Fitting a minibinder to the strands and loops of a thioesterase

How can a helical protein hold on to a row of beta strands whose small side chains offer little to grip, beside loops that carry charge? That is the problem posed by this site on the acyl-coenzyme A thioesterase PaaI from Mucispirillum. The target's strands display T77, A78, A79 and A80 near the larger L106 and Y129, while its loops present R104, K105, K131 and D132.

Target sequence: MTEELKHIKEYHSTHNAFAKAMNIKILDIDKGYAKTIMELKSQHKNSMGITHGGAIFAIVDTTLGAAATAYGTFAVTAAANISYIKAGTKGPLTAEARELSKTRKLGTYEVKVYDGDQSLIAIAQATMYRKDKPYPPVEEEK

Starting 77-residue binder: GYEELMKGFTPSELAAAYYVLSNLANVFEDGDLDPKDMEMLKEANKAQVRSLAKQFNSKEFEETLMKIVLDIIEENQ

Predicted structure:
């Protein structure tokens, strides 16, 4: 892992309060690729012991952000859709985002989410827009 | 604005629509898109709207949100 990628990964770890609140950690990061893990707690599950769709969306979103910002700029989701394949009940969840194609400003990604039994529980397709602003920011943050 | 067109949406449909429209607004805030970028953005958003409409089983949601999305994209070239 390059020093730039280490810096990007560390910046996500300290500045993504939502991912931190959801207990999502980045395991690997590269240009157009990321892998994350989320240990399941009771707050991630509904009353039936099934992982909330919102928790699955959270790990997908975090993984996309990591993969796209690895190019060294801010990135935002331009479009995303998710298919829930089966109920997730056993943690941890892992997600992998892979860039499938790109234009100058956009990248198309596939994200696969697995449960603790290595079963595929969700798949997402997303398009990420890469801004010009450097990531991590070089200016003073507010 | 678009709120009037979406008055018939359920709360879940509104949440999904605002997610879609917020993402487009963020992209066009920066706005650095060539014609190939615009085509990819357009096709990606059309696919997203169709996917959501299938989840809600609502053709009215699809038609309304698709019109709004395409109008925004057209307005931004």
């Amino acid at each position: 892992m390059t020093e730039e990628l280490k810096h990007i990964k560390e910046y996500h770890s300290t500045h993504n309060a939502f991912a931190k609140a959801m207990n999502i950690k980045i395991l690997d990061i590269d240009k157009g690729y990321a892998k994350t893990i989320m240990e399941l707690k009771s707050q991630h599950k509904n009353s039936m012991g099934i992982t909330h769709g919102g928790a699955i969306f959270a790990i997908v979103d975090t993984t996309l952000g990591a993969a796209a910002t690895a190019y060294g700029t801010f990135a935002v989701t331009a479009a995303a859709n998710i298919s829930y394949i089966k109920a997730g009940t056993k943690g941890p969840l892992t997600a992998e985002a892979r860039e499938l194609s790109k234009t100058r400003k956009l990248g198309t990604y596939e994200v696969k989410v697995y449960d603790g039994d290595q079963s595929l529980i969700a798949i997402a397709q997303a398009t990420m827009y890469r801004k010009d602003k450097p990531y991590p920011p070089v200016e003073e943050e507010k | 604005g678009y709120e009037e067109l979406m008055k018939g949406f359920t709360p879940s449909e509104l949440a999904a629509a605002y997610y879609v429209l917020s993402n487009l607004a963020n992209v066009f805030e920066d706005g650095d898109l060539d014609p190939k970028d615009m085509e990819m953005l357009k096709e990606a958003n059309k696919a997203q709207v169709r996917s959501l409409a299938k989840q809600f089983n609502s053709k009215e949601f699809e038609e309304t949100l698709m019109k709004i999305v395409l109008d925004i994209i057209e307005e931004n070239q």

The binder meets the site with its second and third helices and the loop between them. Every structure and binding outcome here comes from computation, not from experiment. Each trial makes its swaps on the running best, initially the starting design. Swaps are always in the binder, and target residues are identified as such.

1. Q: Do D to E at position 37, M to Q at position 40 and A to G at position 53 impair predicted binding? In the third helix, D37 bonds to the target's T103–K105 loop, M40 rests on target T103 and L106, and A53 has no steady contact. A: No, predicted binding improves, and this becomes the running best. E37 keeps the salt bridge to target R104 and adds a bond to its backbone and contact with target L106. Q40 hydrogen-bonds to target T108, and binder E29 now pairs with target K131. Better polar reach may explain the gain, though no swap is isolated.

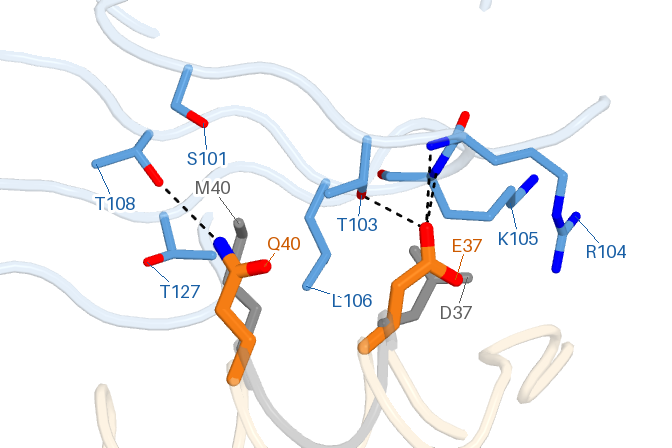
D to E at position 37 and M to Q at position 40 near target T103, R104, L106 and T108, with old side chains gray, new ones orange and target residues blue. Only one of the repeated predictions is pictured each time, with dashes for its possible hydrogen bonds; only those that persist from model to model count as bonds in the text.

2. Q: Do G to N at position 31 and E to A at position 75 leave predicted binding intact? G31, in the loop, grazes target Y129, and E75, in the fourth helix, has no lasting contact. A: Yes, essentially untouched, so the running best stays. N31 also only brushes target Y129, which suggests that neither position contributes much.

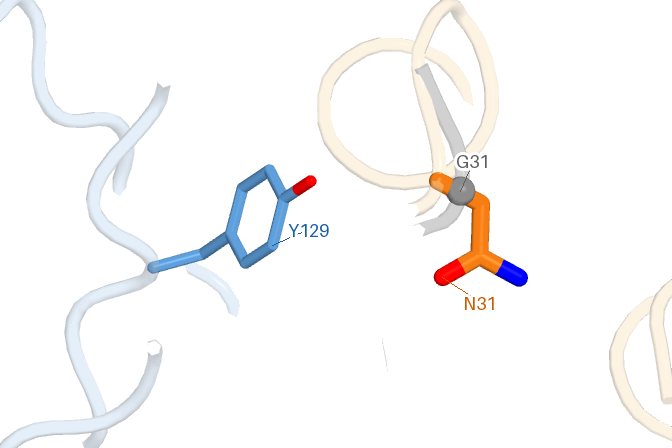
G to N at position 31 beside target Y129.

3. Q: How do Y to N at position 19, N to F at position 26 and L to Q at position 33 change predicted affinity? In the second helix, Y19 lies on target F57, and N26 meets target V76 and K131. Loop residue L33 nestles against target L106 and Y129. A: They probably lower it, and the swaps are dropped. F26 keeps the old contacts, but N19 loses target F57, and Q33 hydrogen-bonds to target Y129 while leaving L106. Lost hydrophobic packing is a plausible cause.

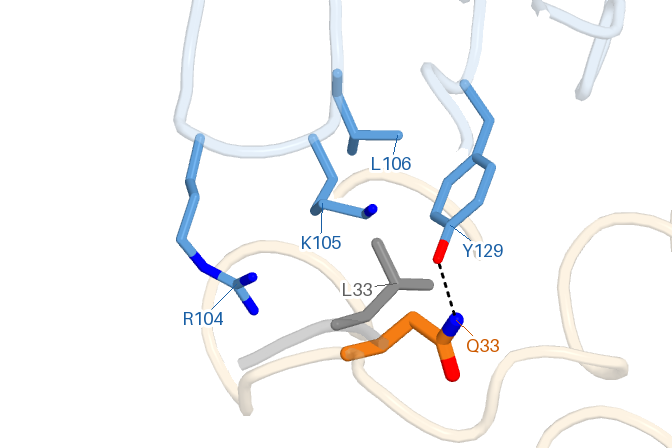
L to Q at position 33 near target L106 and Y129.

4. Q: Do E to Y at position 29, L to G at position 33 and D to P at position 34 impair predicted binding? E29 pairs with target K131, L33 covers target L106 and Y129, and D34 just reaches target R104. A: Yes, severely, and the running best stands. The variant cannot be placed on the target with confidence, so its contacts are unknown. Removing a charge and a leucine while putting glycine and proline into the loop may disturb both its grip and its shape.

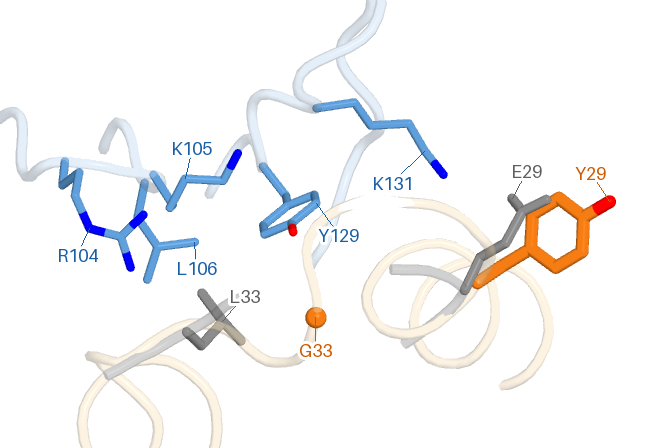
L to G at position 33 and E to Y at position 29, overlaid on the earlier pose near target L106, Y129 and K131.

5. Q: Do V to M at position 27 and Q to Y at position 40 leave predicted binding intact? V27, in the second helix, sits against target A78 and Y129, while Q40 touches target L106 and bonds to T108. A: No, they impair it and are discarded. M27 loses target A78. Y40 keeps a bond to target T108 but trades L106 for T127. The larger side chains may fit less snugly against the strands.

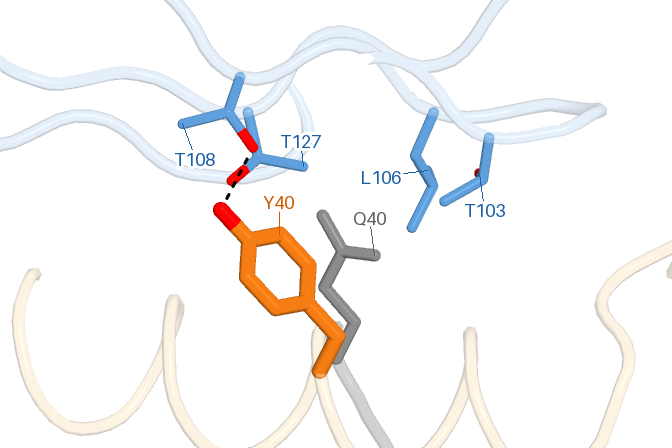
Q to Y at position 40 near target L106, T108 and T127.

6. Q: How do D to W at position 32, A to W at position 44 and A to F at position 47 change predicted affinity? Loop residue D32 forms salt bridges with target R104 and K105. In the third helix, A44 skims target A79 and T127, and A47 skims target N81. A: They probably lower it sharply, so none is kept. No reliable binding arrangement emerges. The rings may crowd the strands, and tryptophan cannot replace the aspartate's charge.

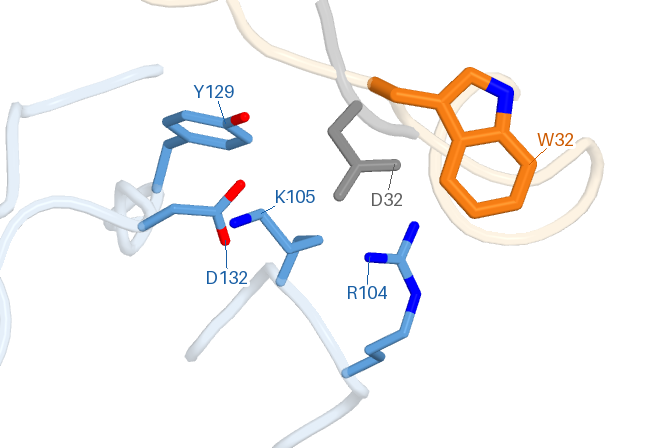
D to W at position 32 near target R104, K105, Y129 and D132.

7. Q: Do N to G at position 23, Q to K at position 40 and N to M at position 45 impair predicted binding? N23 leans on target T77, Q40 bonds to target T108, and N45 bonds to the backbone of target A78. A: Yes, it weakens, and the running best stays. G23 hardly reaches target T77, K40 bonds to target S101 instead of T108, and M45 contacts target A79 without the backbone bond. The amides seem better suited to these strands, though their separate effects are unknown.

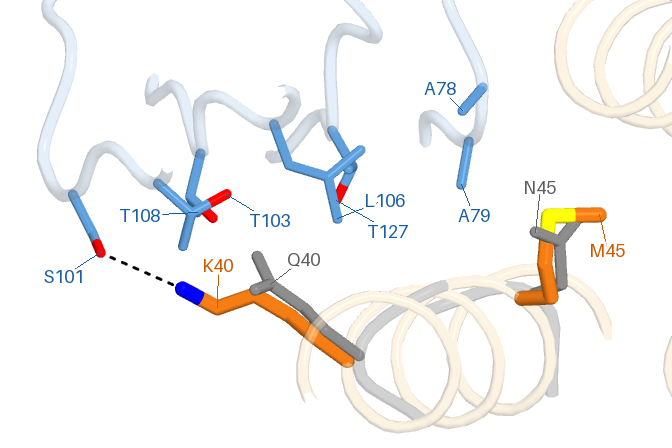
Q to K at position 40 and N to M at position 45 near target A78, A79, S101 and T108.

8. Q: Do D to N at position 30 and D to Y at position 32 leave predicted binding intact? D30, at the end of the second helix, bonds to target Y129 and pairs with K131. D32 pairs with target R104 and K105. A: No, they impair it greatly and are set aside. Both new residues make backbone hydrogen bonds, but the salt bridges vanish, as does the one from binder E29 to target K131. This basic patch appears to call for negative charge.

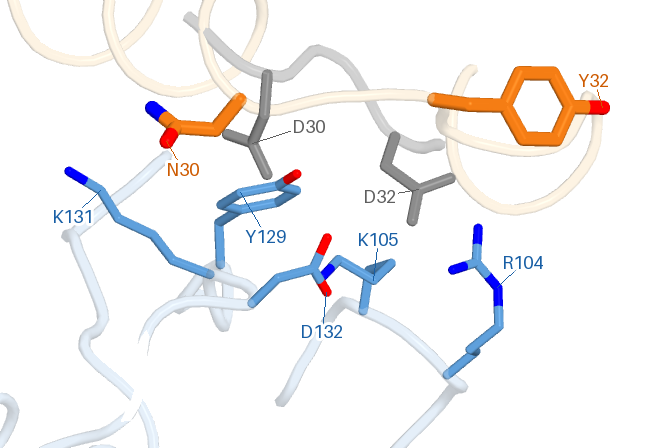
D to N at position 30 and D to Y at position 32 near target R104, K105, Y129 and K131.

9. Q: How do E to Y at position 29 and D to E at position 32 change predicted affinity? E29 pairs with target K131, and D32 with target R104 and K105. A: They probably lower it, leaving the running best in place. Y29 finds no steady partner. E32 keeps the salt bridge to target R104 but not to K105, and binder E37 loses its own to target R104. An acid's length may matter as well as its charge, although the tyrosine could account for the loss.

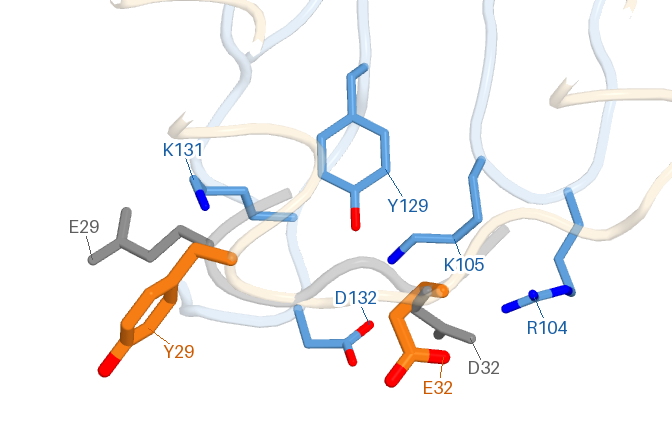
D to E at position 32 and E to Y at position 29 near target R104, K105 and K131.

10. Q: Do L to A at position 33 and E to D at position 37 impair predicted binding? L33 fits against target L106 and Y129, and E37 bonds along the target's T103–K105 loop. A: Yes, heavily, and neither swap is kept. A33 makes only a backbone bond with target Y129. D37 still meets target T103 and L106 but loses the salt bridge and backbone bonds. Both side chains may be too short, though aspartate did reach target R104 in the starting design.

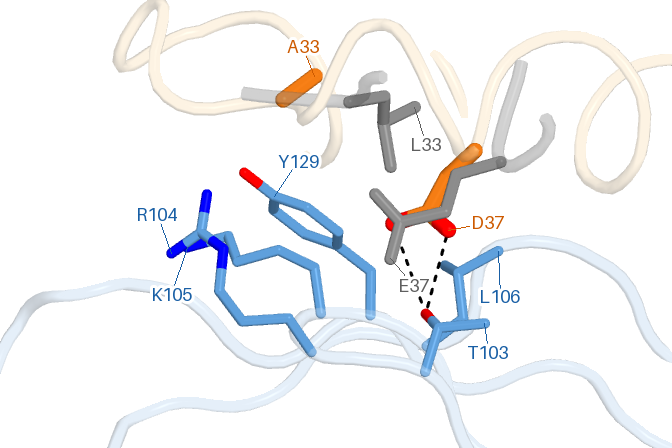
E to D at position 37 and L to A at position 33 near target T103, R104, L106 and Y129.

11. Q: Do F to L at position 28 and A to R at position 47 leave predicted binding intact? F28, in the second helix, has no steady target contact, and A47 only grazes target N81. A: Yes, and they improve it, giving a new running best. R47 lies against target Q125 and hydrogen-bonds to it, while binder D32 gains contact with target Y129 but gives up its salt bridge to R104. Arginine's long reach is the likelier cause, although L28, still out of contact, could act through the binder's fold.

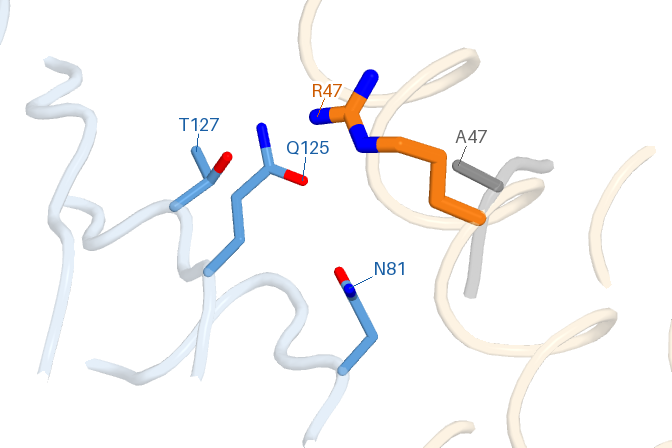
A to R at position 47 near target N81, Q125 and T127.

12. Q: How do L to E at position 5, S to G at position 22 and E to S at position 60 change predicted affinity? These residues, in the first, second and fourth helices, make no steady target contact. A: They probably leave it unchanged, and the running best stays. The replacements also stay clear of the target, which would explain the tolerance.

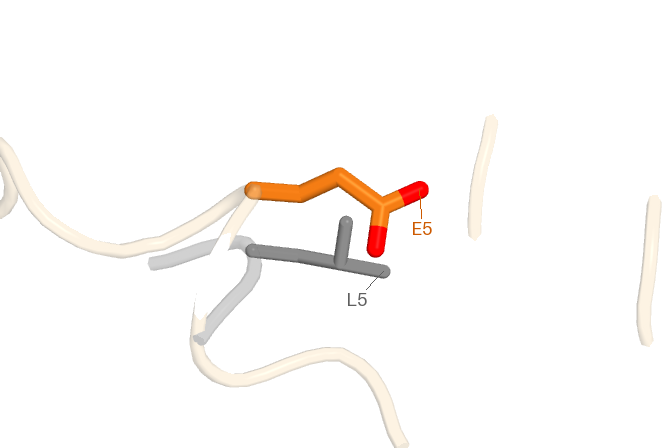
L to E at position 5, with no target residue close enough to draw.

13. Q: Do D to E at position 32, E to Y at position 37 and R to K at position 47 impair predicted binding? D32 engages target R104, K105 and Y129, E37 bonds to the target's T103–K105 loop, and R47 bonds to target Q125. A: Yes, by a wide margin, and all are dropped. E32 and K47 have no stable contacts, while Y37 rests on target K105 and L106 without the polar bonds. Keeping the charge, as at positions 32 and 47, does not seem to guarantee keeping the contact.

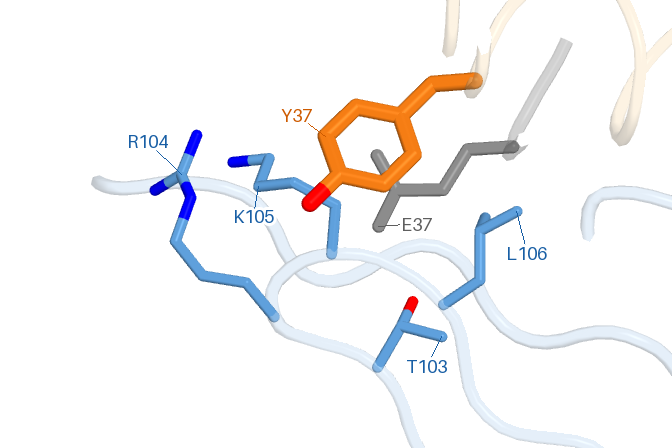
E to Y at position 37 near target T103, R104, K105 and L106.

14. Q: Do A to I at position 44 and Q to D at position 48 leave predicted binding intact? A44 lightly touches target A79 and T127. Q48, in the same helix, lies across target A79 and A80 and bonds to the A80 backbone. A: No, they impair it badly, and the running best holds. I44 gains nothing, D48 loses the backbone bond, and binder N23 loses its bond to target T77. Aspartate may be too short, and isoleucine may shift the helix.

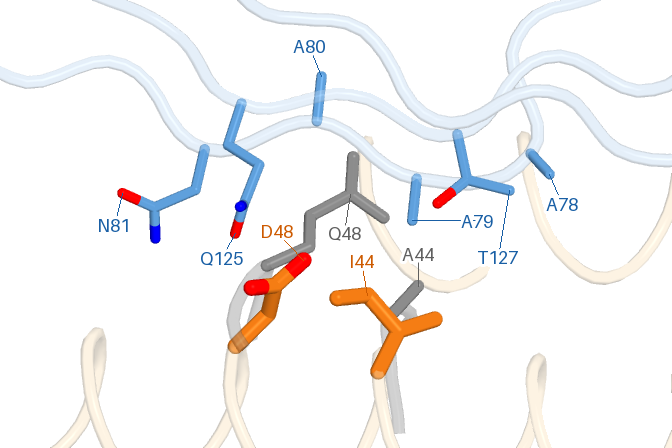
Q to D at position 48 and A to I at position 44 near target A79, A80 and T127.

15. Q: How do E to A at position 4 and E to A at position 75 change predicted affinity? These glutamates, in the first and fourth helices, have no lasting target contact. A: They probably leave it unchanged, so the running best remains. Neither alanine engages the target, suggesting that charge away from the interface matters little here.

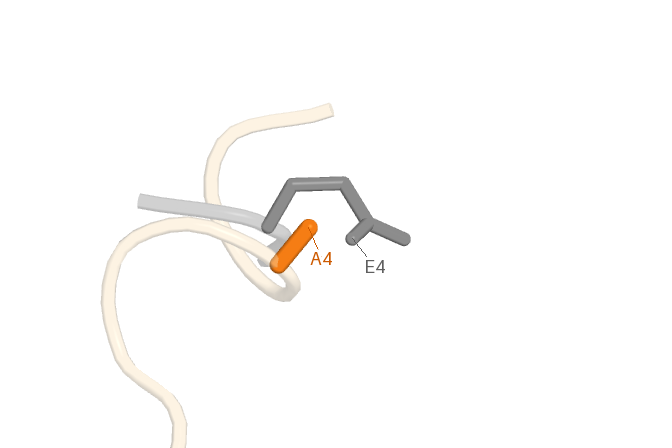
E to A at position 4, with no target residue near enough to show.

16. Q: Do E to D at position 29, D to E at position 34 and A to V at position 44 impair predicted binding? E29 pairs with target K131, D34 brushes target R104, and A44 skims target A79 and T127. A: Yes, it declines, and the swaps are not kept. E34 gains a salt bridge to target R104 and V44 presses on target A79, but binder positions 29 and 30 both lose their salt bridges to target K131. The new contacts apparently fail to make up for the lost ones.

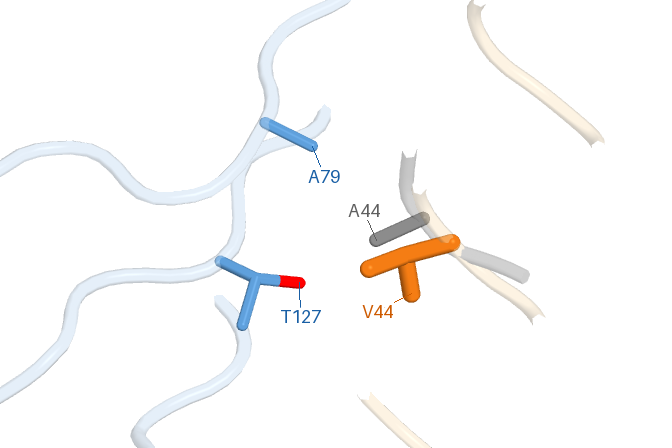
A to V at position 44 near target A79 and T127.

17. Q: Do N to F at position 23, E to R at position 37 and S to G at position 51 leave predicted binding intact? N23 touches target V76 and bonds to the T77 backbone, E37 pairs with target R104, and S51 rests on target N81. A: No, they impair it severely and are discarded. The model finds no trustworthy placement for this variant. Repulsion between R37 and target R104 and K105 is one plausible cause, alongside the loss of the asparagine's bond.

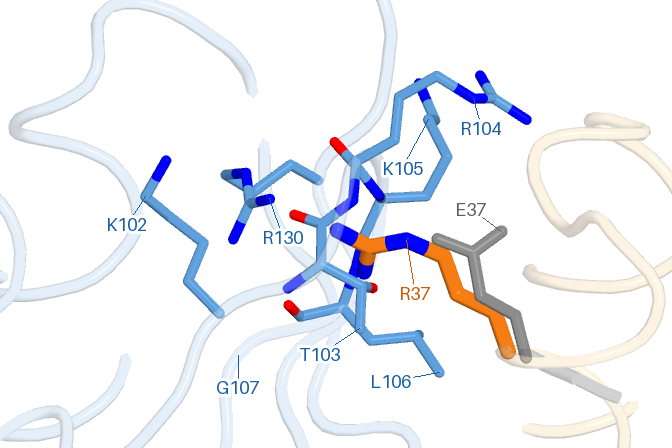
E to R at position 37, overlaid on the earlier pose near target T103, R104 and K105.

The best design overall comes from trial 11. It carries E37, Q40 and G53 from trial 1, plus L28 and R47. It is predicted to bind far better than the starting design, with a confidently modelled interface.

Final binder sequence: GYEELMKGFTPSELAAAYYVLSNLANVLEDGDLDPKEMEQLKEANKRQVRSLGKQFNSKEFEETLMKIVLDIIEENQ

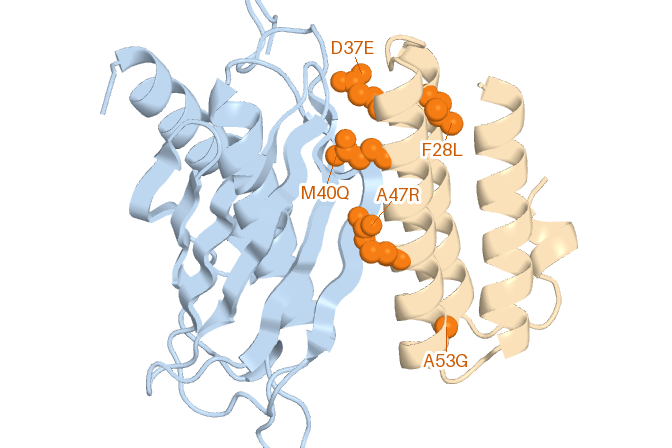
The final complex, with the target pale blue, the binder pale orange and side chains that differ from the start as orange spheres.

What does this target want from a binder? Because the swaps come in groups, the advice for any one position is an inference. The predictions favor acids of the right length at the target's basic loops: binder E29 and D30 for target K131, binder D32 for target K105, and binder E37 for target R104 and the nearby backbone. They favor hydrophobic packing from binder L33 on target L106 and Y129, binder V27 on target A78 and Y129, and binder Y19 on target F57.

Along the strands, the predictions favor hydrogen-bonding side chains. Binder N23, N45 and Q48 reach the backbone of target T77, A78 and A80 respectively, while binder Q40 reaches target T108 and binder R47 reaches target Q125. They disfavor anything larger than alanine among the residues tried at binder position 44, a smaller or polar residue at 33, and a ring or positive charge in place of the acids. Even swaps that keep the charge deserve caution at the interface, whereas the positions tried away from it appear tolerant.